The target is the bacterial DNA polymerase III subunit chi.

Target sequence: MAEVRFYHLQVQRQEDALPALIAKAVESGKRVLVRLADEGQVARLNEALWTFRPDSFIPHASAKDGHNPEDQPVWLTHQNDNANGAEVLIVGGGAEETFGEEIALCCQMFDGRDNEAVQAARVRWTAYKEAGHAVTYWQQNERGGWDKKG

Starting minibinder: SLEELLAEKKAIQGTLNQVGIFVRKLKKALMDPNISGKDRTEAEAALAEFLKLERRVKRMILEIIEEIANQ

Predicted complex (target, then binder):
């Protein structure tokens, strides 16, 4: 059993919203795995995290960086594995949503402006509830923050 | 040259990654309610120094990125 949170994007592109969500997720001291649909998305998020905030830094890497994943509090991937031993999984749109028992929190971001993405998220939401997960829904507000709606 | 700037950026990114990992480890140690007073004082002092270093290295990366954008 895990907590599953659905993040409904309204005003930002995913790549602009993910750094803040990752920053929040690492505050717990737990490791974070970020799973994206393809290598291009991984590369762009990797670069964005270097410049995300001018006076702070989130340690992160992907496979192409050559770092040991076990040292990384944030691991970026398009593979269906858990190289850095994360307990928190963040899933971008179009990426593989399945997760093992080691994941305590799964955050699934979807584009609320894309009807197919919304419908797919509703199907997953129902399936996760029926599987016994604690499922919540978060909607992006006009400031780029997140309001819990369910 | 652009090649030199890209190489410098990569090297400094590696440094920032390591510094950031140390900062995170120190923050995690300070969350332990059982840390001794001596260990707490040492961790707090180290954290302050590594945060200064982290900010300095981050500024270097931002400056290199700006310089690359001007190529």
């Amino acid at each position: 059993m895990a907590e599953v949170r659905f993040y409904h994007l309204q005003v930002q592109r995913q790549e602009d919203a993910l750094p803040a969500l990752i920053a929040k997720a690492v505050e717990s001291g737990k490791r974070v795995l970020v799973r994206l649909a393809d290598e291009g998305q991984v590369a762009r998020l990797n670069e964005a995290l270097w410049t995300f905030r001018p006076d702070s830094f989130i340690p992160h890497a992907s496979a192409k960086d050559g770092h040991n994943p076990e040292d990384q509090p944030v691991w970026l991937t398009h593979q269906n594995d858990n190289a850095n031993g994360a307990e928190v999984l963040i899933v971008g749109g179009g990426a593989e949503e399945t997760f093992g028992e080691e994941i305590a929190l799964c955050c699934q971001m979807f584009d609320g402006r894309d009807n197919e993405a919304v419908q797919a998220a509703r199907v997953r939401w129902t399936a996760y509830k029926e599987a016994g997960h604690a499922v919540t829904y978060w909607q992006q507000n006009e400031r780029g923050g997140w309001d819990k709606k369910g | 040259s652009l090649e030199e700037l890209l190489a410098e950026k990569k090297a400094i990114q590696g440094t920032l990654n390591q510094v950031g990992i140390f900062v995170r480890k120190l923050k995690k140690a300070l969350m332990d309610p059982n840390i001794s007073g001596k260990d707490r004082t040492e961790a707090e002092a180290a954290l302050a120094e590594f945060l200064k270093l982290e900010r300095r290295v981050k500024r270097m990366i931002l400056e290199i990125i700006e310089e690359i954008a001007n190529q």

Every structure and every change in binding described here is computed rather than measured.

We begin with L16→R, in the binder's first helix, where leucine rests against the target's W50 and F57. Predicted binding is weaker. Arginine still touches both rings and adds a hydrogen bond to the W50 backbone, but the binder's I61 loses W50, and the hydrogen bonds of its K58 are rearranged. This aromatic patch probably prefers leucine's nonpolar shape.

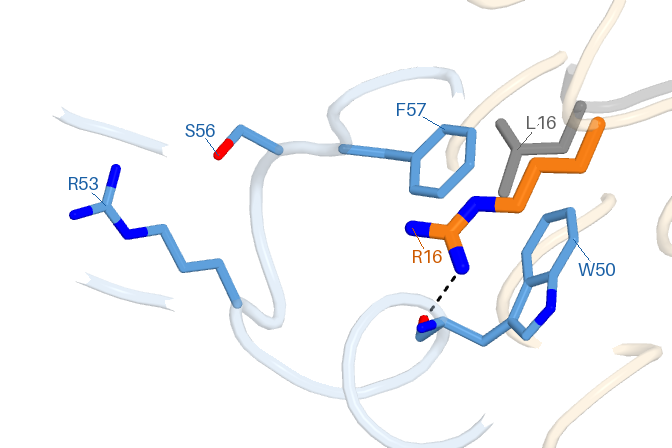
L16→R beside target W50, R53, S56 and F57, with the old side chain gray, the new one orange and the target's residues blue. In every panel, a dashed line is a polar contact in that particular model; only those that persist from model to model count as bonds in the text.

Round two is K9→H, at a first-helix lysine that forms a salt bridge with the target's E47. The edit is predicted to be harmless but brings no gain, so the start remains the running best. Histidine finds no lasting partner, while the binder's N17 picks up target H67. The salt bridge seems to contribute little.

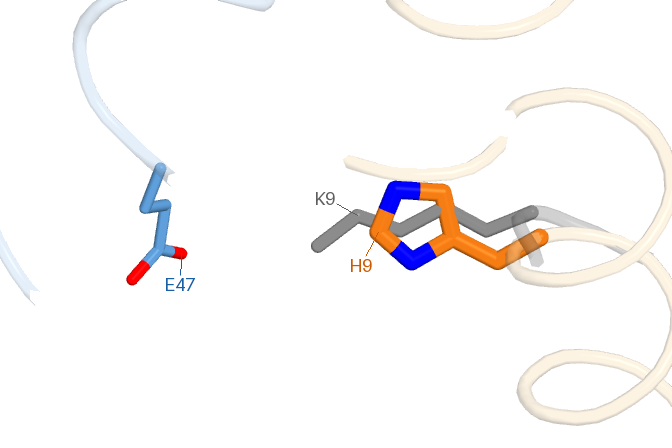
K9→H, shown with the target's E47.

Next comes F22→T, at a first-helix position with no stable contact with the target. The calculation favors it, and it joins the running best. Threonine does not engage the target either, and although binder N17 gains target H67, that also happened in the previous round without benefit. The contacts do not explain this result.

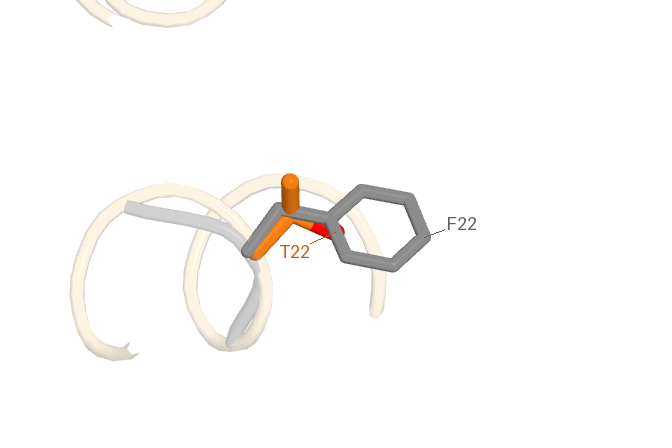
F22→T, with no target residue near enough to draw.

G20→T puts a side chain on a first-helix glycine that only grazes the target's F57 and P59. Predicted binding is much weaker, and the binder can no longer be placed reliably. The helix probably passes too close to the target here to accommodate threonine.

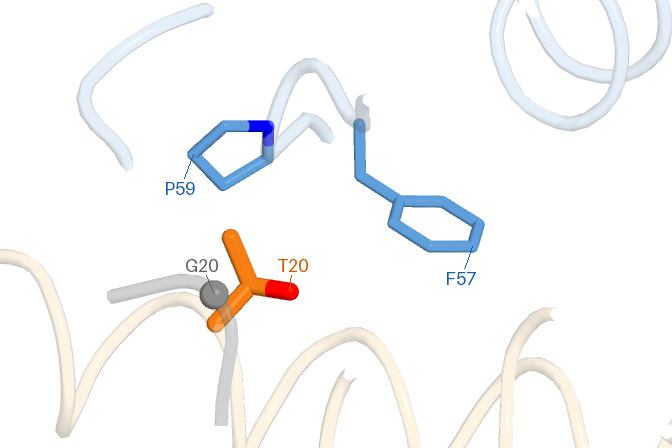
G20→T next to target F57 and P59.

On the second helix we have K58→G. This lysine donates hydrogen bonds to the target's backbone at W50, R53 and S56. The edit is predicted to be very harmful, and no dependable model of the complex emerges. Lysine's ammonium group likely acts as an anchor among the backbone carbonyls, and glycine has nothing to put there.

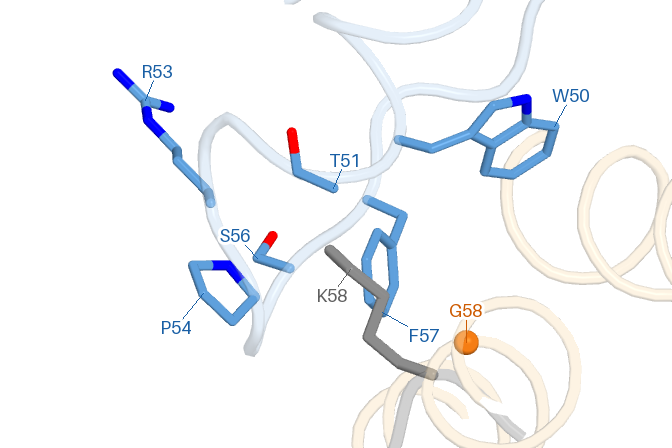
K58→G among target residues including W50, R53 and S56.

K58→E offers those same backbone groups a glutamate. The calculation strongly disfavors it, and the binding arrangement is again uncertain. A carboxylate cannot donate hydrogen bonds, and its negative charge should sit poorly among carbonyl oxygens.

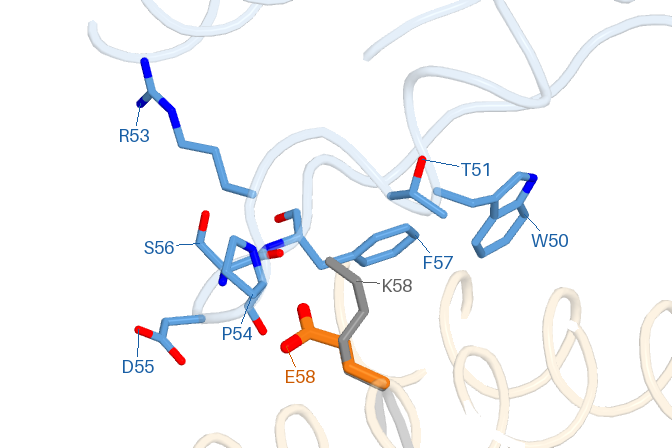
K58→E laid onto the earlier design's pose, near target W50, R53, D55 and S56.

Back on the first helix, I21→Y replaces an isoleucine that lies against the target's D71. Predicted binding falls sharply. With no trustworthy structure to inspect, we can only suspect that tyrosine's long, rigid ring is too large for the space.

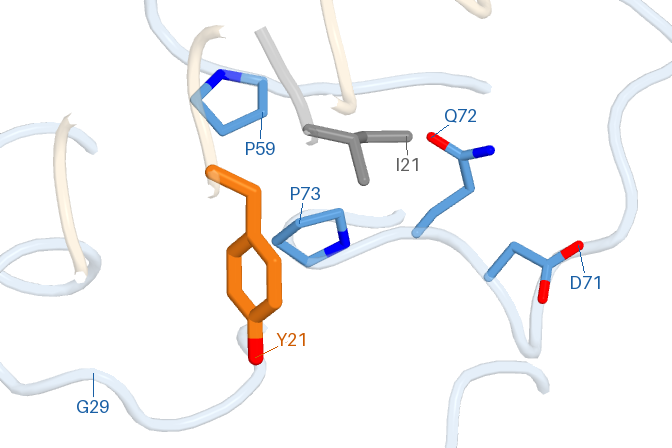
I21→Y with target G29, P59, D71, Q72 and P73.

Round eight, Q13→Y, concerns a first-helix glutamine that leans on the target's W50. The modelled interface deteriorates. Tyrosine touches target W50, F57 and P59 and hydrogen-bonds to Q72, but the whole binder sits differently. The ring may win its contacts at the expense of the overall fit.

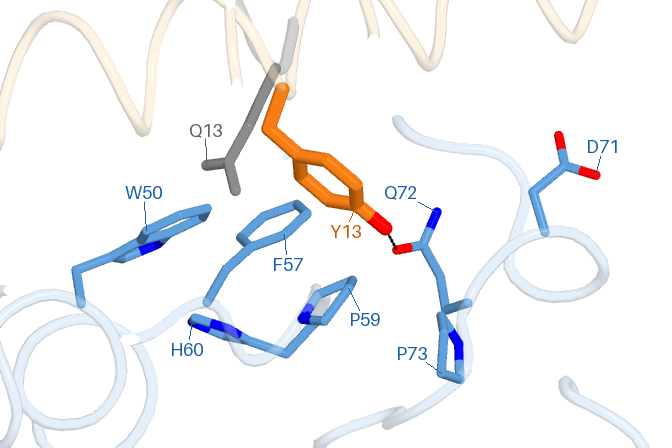
Q13→Y with the old binder laid onto the new pose, near target W50, F57, P59 and Q72.

Q13→V exchanges the same glutamine, beside target W50, for a small hydrophobic residue. This is strongly disfavored by the calculation, which yields no convincing placement. Perhaps a slender, flexible side chain can lie along the tryptophan in a way that neither a short branch nor a bulky ring can copy.

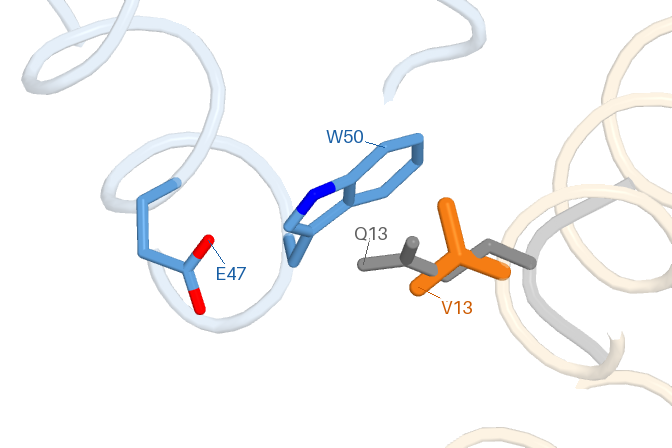
Q13→V alongside target E47 and W50.

With L16→V, we shorten the leucine that meets the target's W50 and F57. Predicted binding is far weaker. Valine still reaches both, and binder I65 gains target T51, but binder I61 loses W50, as it did with arginine. Being hydrophobic is apparently not enough, and leucine's shape may be what lets both helices settle around the tryptophan.

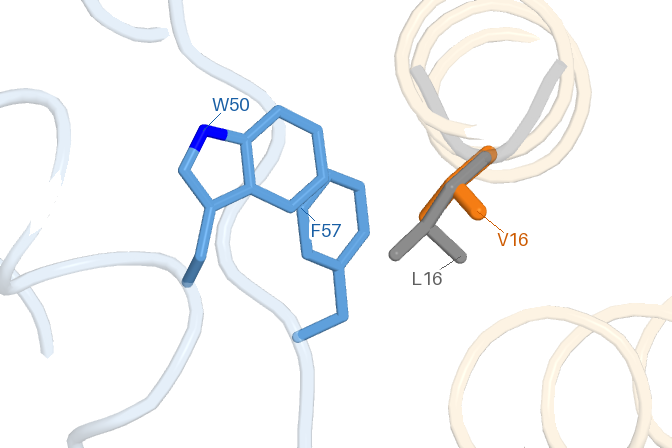
L16→V against target W50 and F57.

K58→W brings an indole to the site where lysine bonds to the backbone of target W50, R53 and S56. The modelled interface deteriorates badly. Tryptophan lies against the target's P54, D55 and F57, but keeps only the bond to W50, and binder I61 again parts from that residue. Added surface seems a poor substitute for lysine's charged hydrogen bonds.

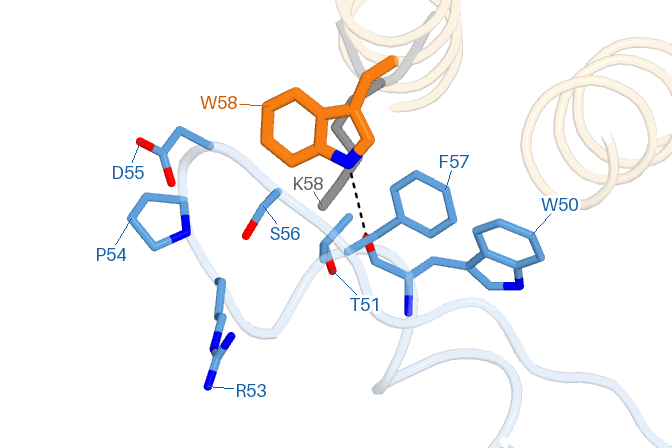
K58→W amid target residues including W50, P54, D55 and F57.

Now consider N17→T. This first-helix asparagine hydrogen-bonds to the target's Q72 and H60 backbone, and touches its H67. The edit is predicted to do serious harm. Threonine merely brushes target W50, F57, P59 and Q72, and binder I21 loses target D71. Though polar, threonine is probably too short to reach the amide's partners.

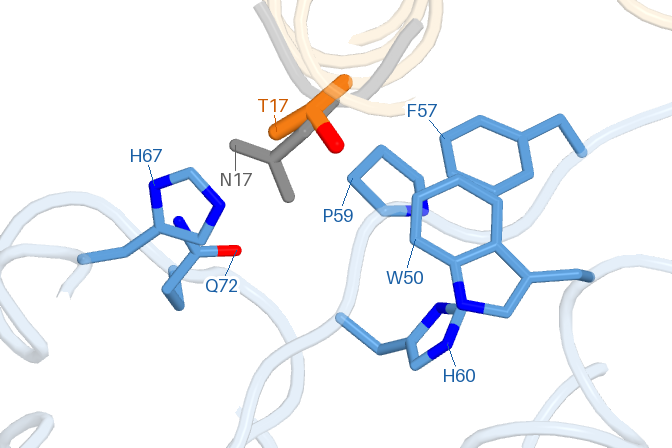
N17→T near target residues including H60, H67 and Q72.

I61→L swaps one isomer for another where the second helix meets the target's W50. Predicted binding is stronger, so the running best now carries F22→T + I61→L. Leucine has the same partner, and the contacts alone do not explain the gain. Moving the branch farther from the backbone may improve the fit on the ring, and leucine also suits a helix better.

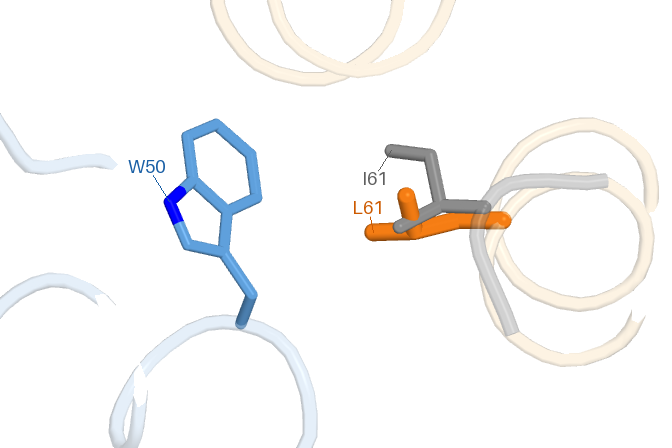
I61→L beside the target's W50.

G20→W places the largest side chain where glycine skims the target's F57 and P59. The calculation heavily disfavors it and gives no reliable complex. Taken with threonine, this suggests that the position needs to stay tiny so the helix can approach closely.

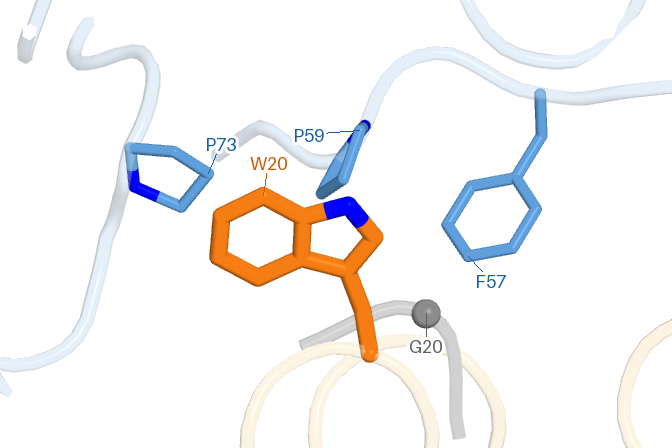
G20→W with target F57, P59 and P73.

R24→F changes a first-helix arginine that hydrogen-bonds to the target's backbone at V26, G29 and K30, and touches its G29 and P73. The modelled interface improves, and the edit enters the running best. Phenylalanine nestles against target V26, G29, K30, R31 and P73. Binder I21 trades target P59 for P73, and binder M31 gains target S28 and G29. A flat ring probably fits this surface well enough to outweigh the lost bonds, and it is less costly to bury than a charge.

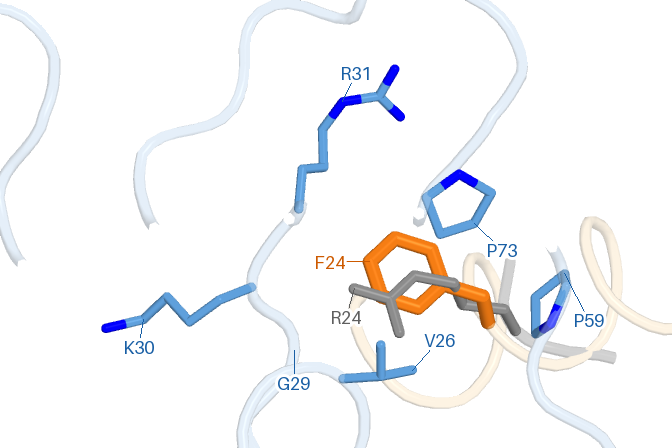
R24→F among target V26, G29, K30, R31, P59 and P73.

K27→E reverses a charge on the first helix, at a lysine with no persistent target contact. Predicted binding is essentially unchanged, and the running best keeps lysine. Glutamate finds no regular partner either, which presumably is why the charge matters little.

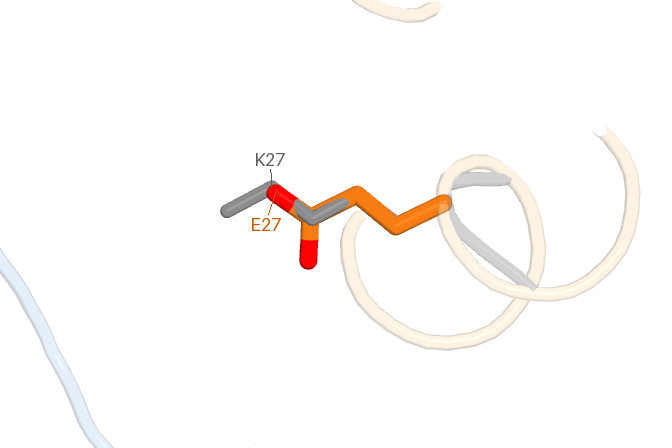
K27→E, with no target residue within drawing range.

The best design overall carries F22→T + I61→L + R24→F. Its predicted binding is much stronger than that of the start, and its interface is modelled with confidence.

Final sequence: SLEELLAEKKAIQGTLNQVGITVFKLKKALMDPNISGKDRTEAEAALAEFLKLERRVKRMLLEIIEEIANQ

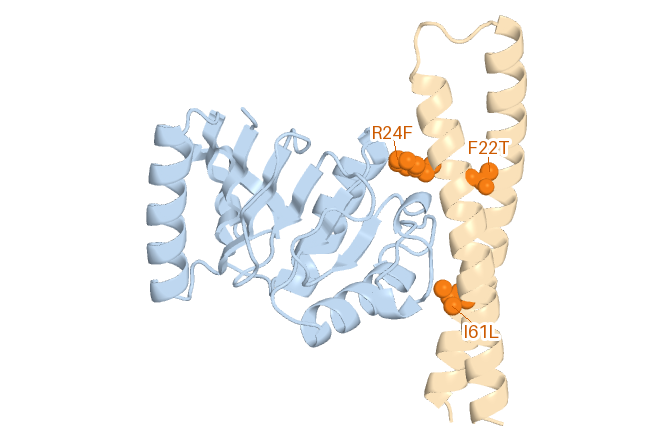
The whole final complex, with the target pale blue, the binder pale orange and the side chains that differ from the start as orange spheres.

So what does this target want from a binder? Around its W50 and F57, the predictions favor closely matched shapes: leucine at binder positions 16 and 61, and glutamine at 13. They favor precise polar anchors too, with binder K58 addressing the target's backbone at W50, R53 and S56, and binder N17 reaching target H60 and Q72. On the surface formed by target V26, G29, K30, R31 and P73, they prefer phenylalanine to arginine at binder position 24, with isoleucine nearby at 21. Off the contact surface, threonine is preferred to phenylalanine at 22, while binder positions 9 and 27 tolerate the edits tried.

The predictions argue against adding bulk at binder positions 20 and 21, putting short branched residues at 13, 16 or 17, and introducing tyrosine at 13 or arginine at 16. At 58, they disfavor giving up the lysine, whether for something tiny, acidic or aromatic.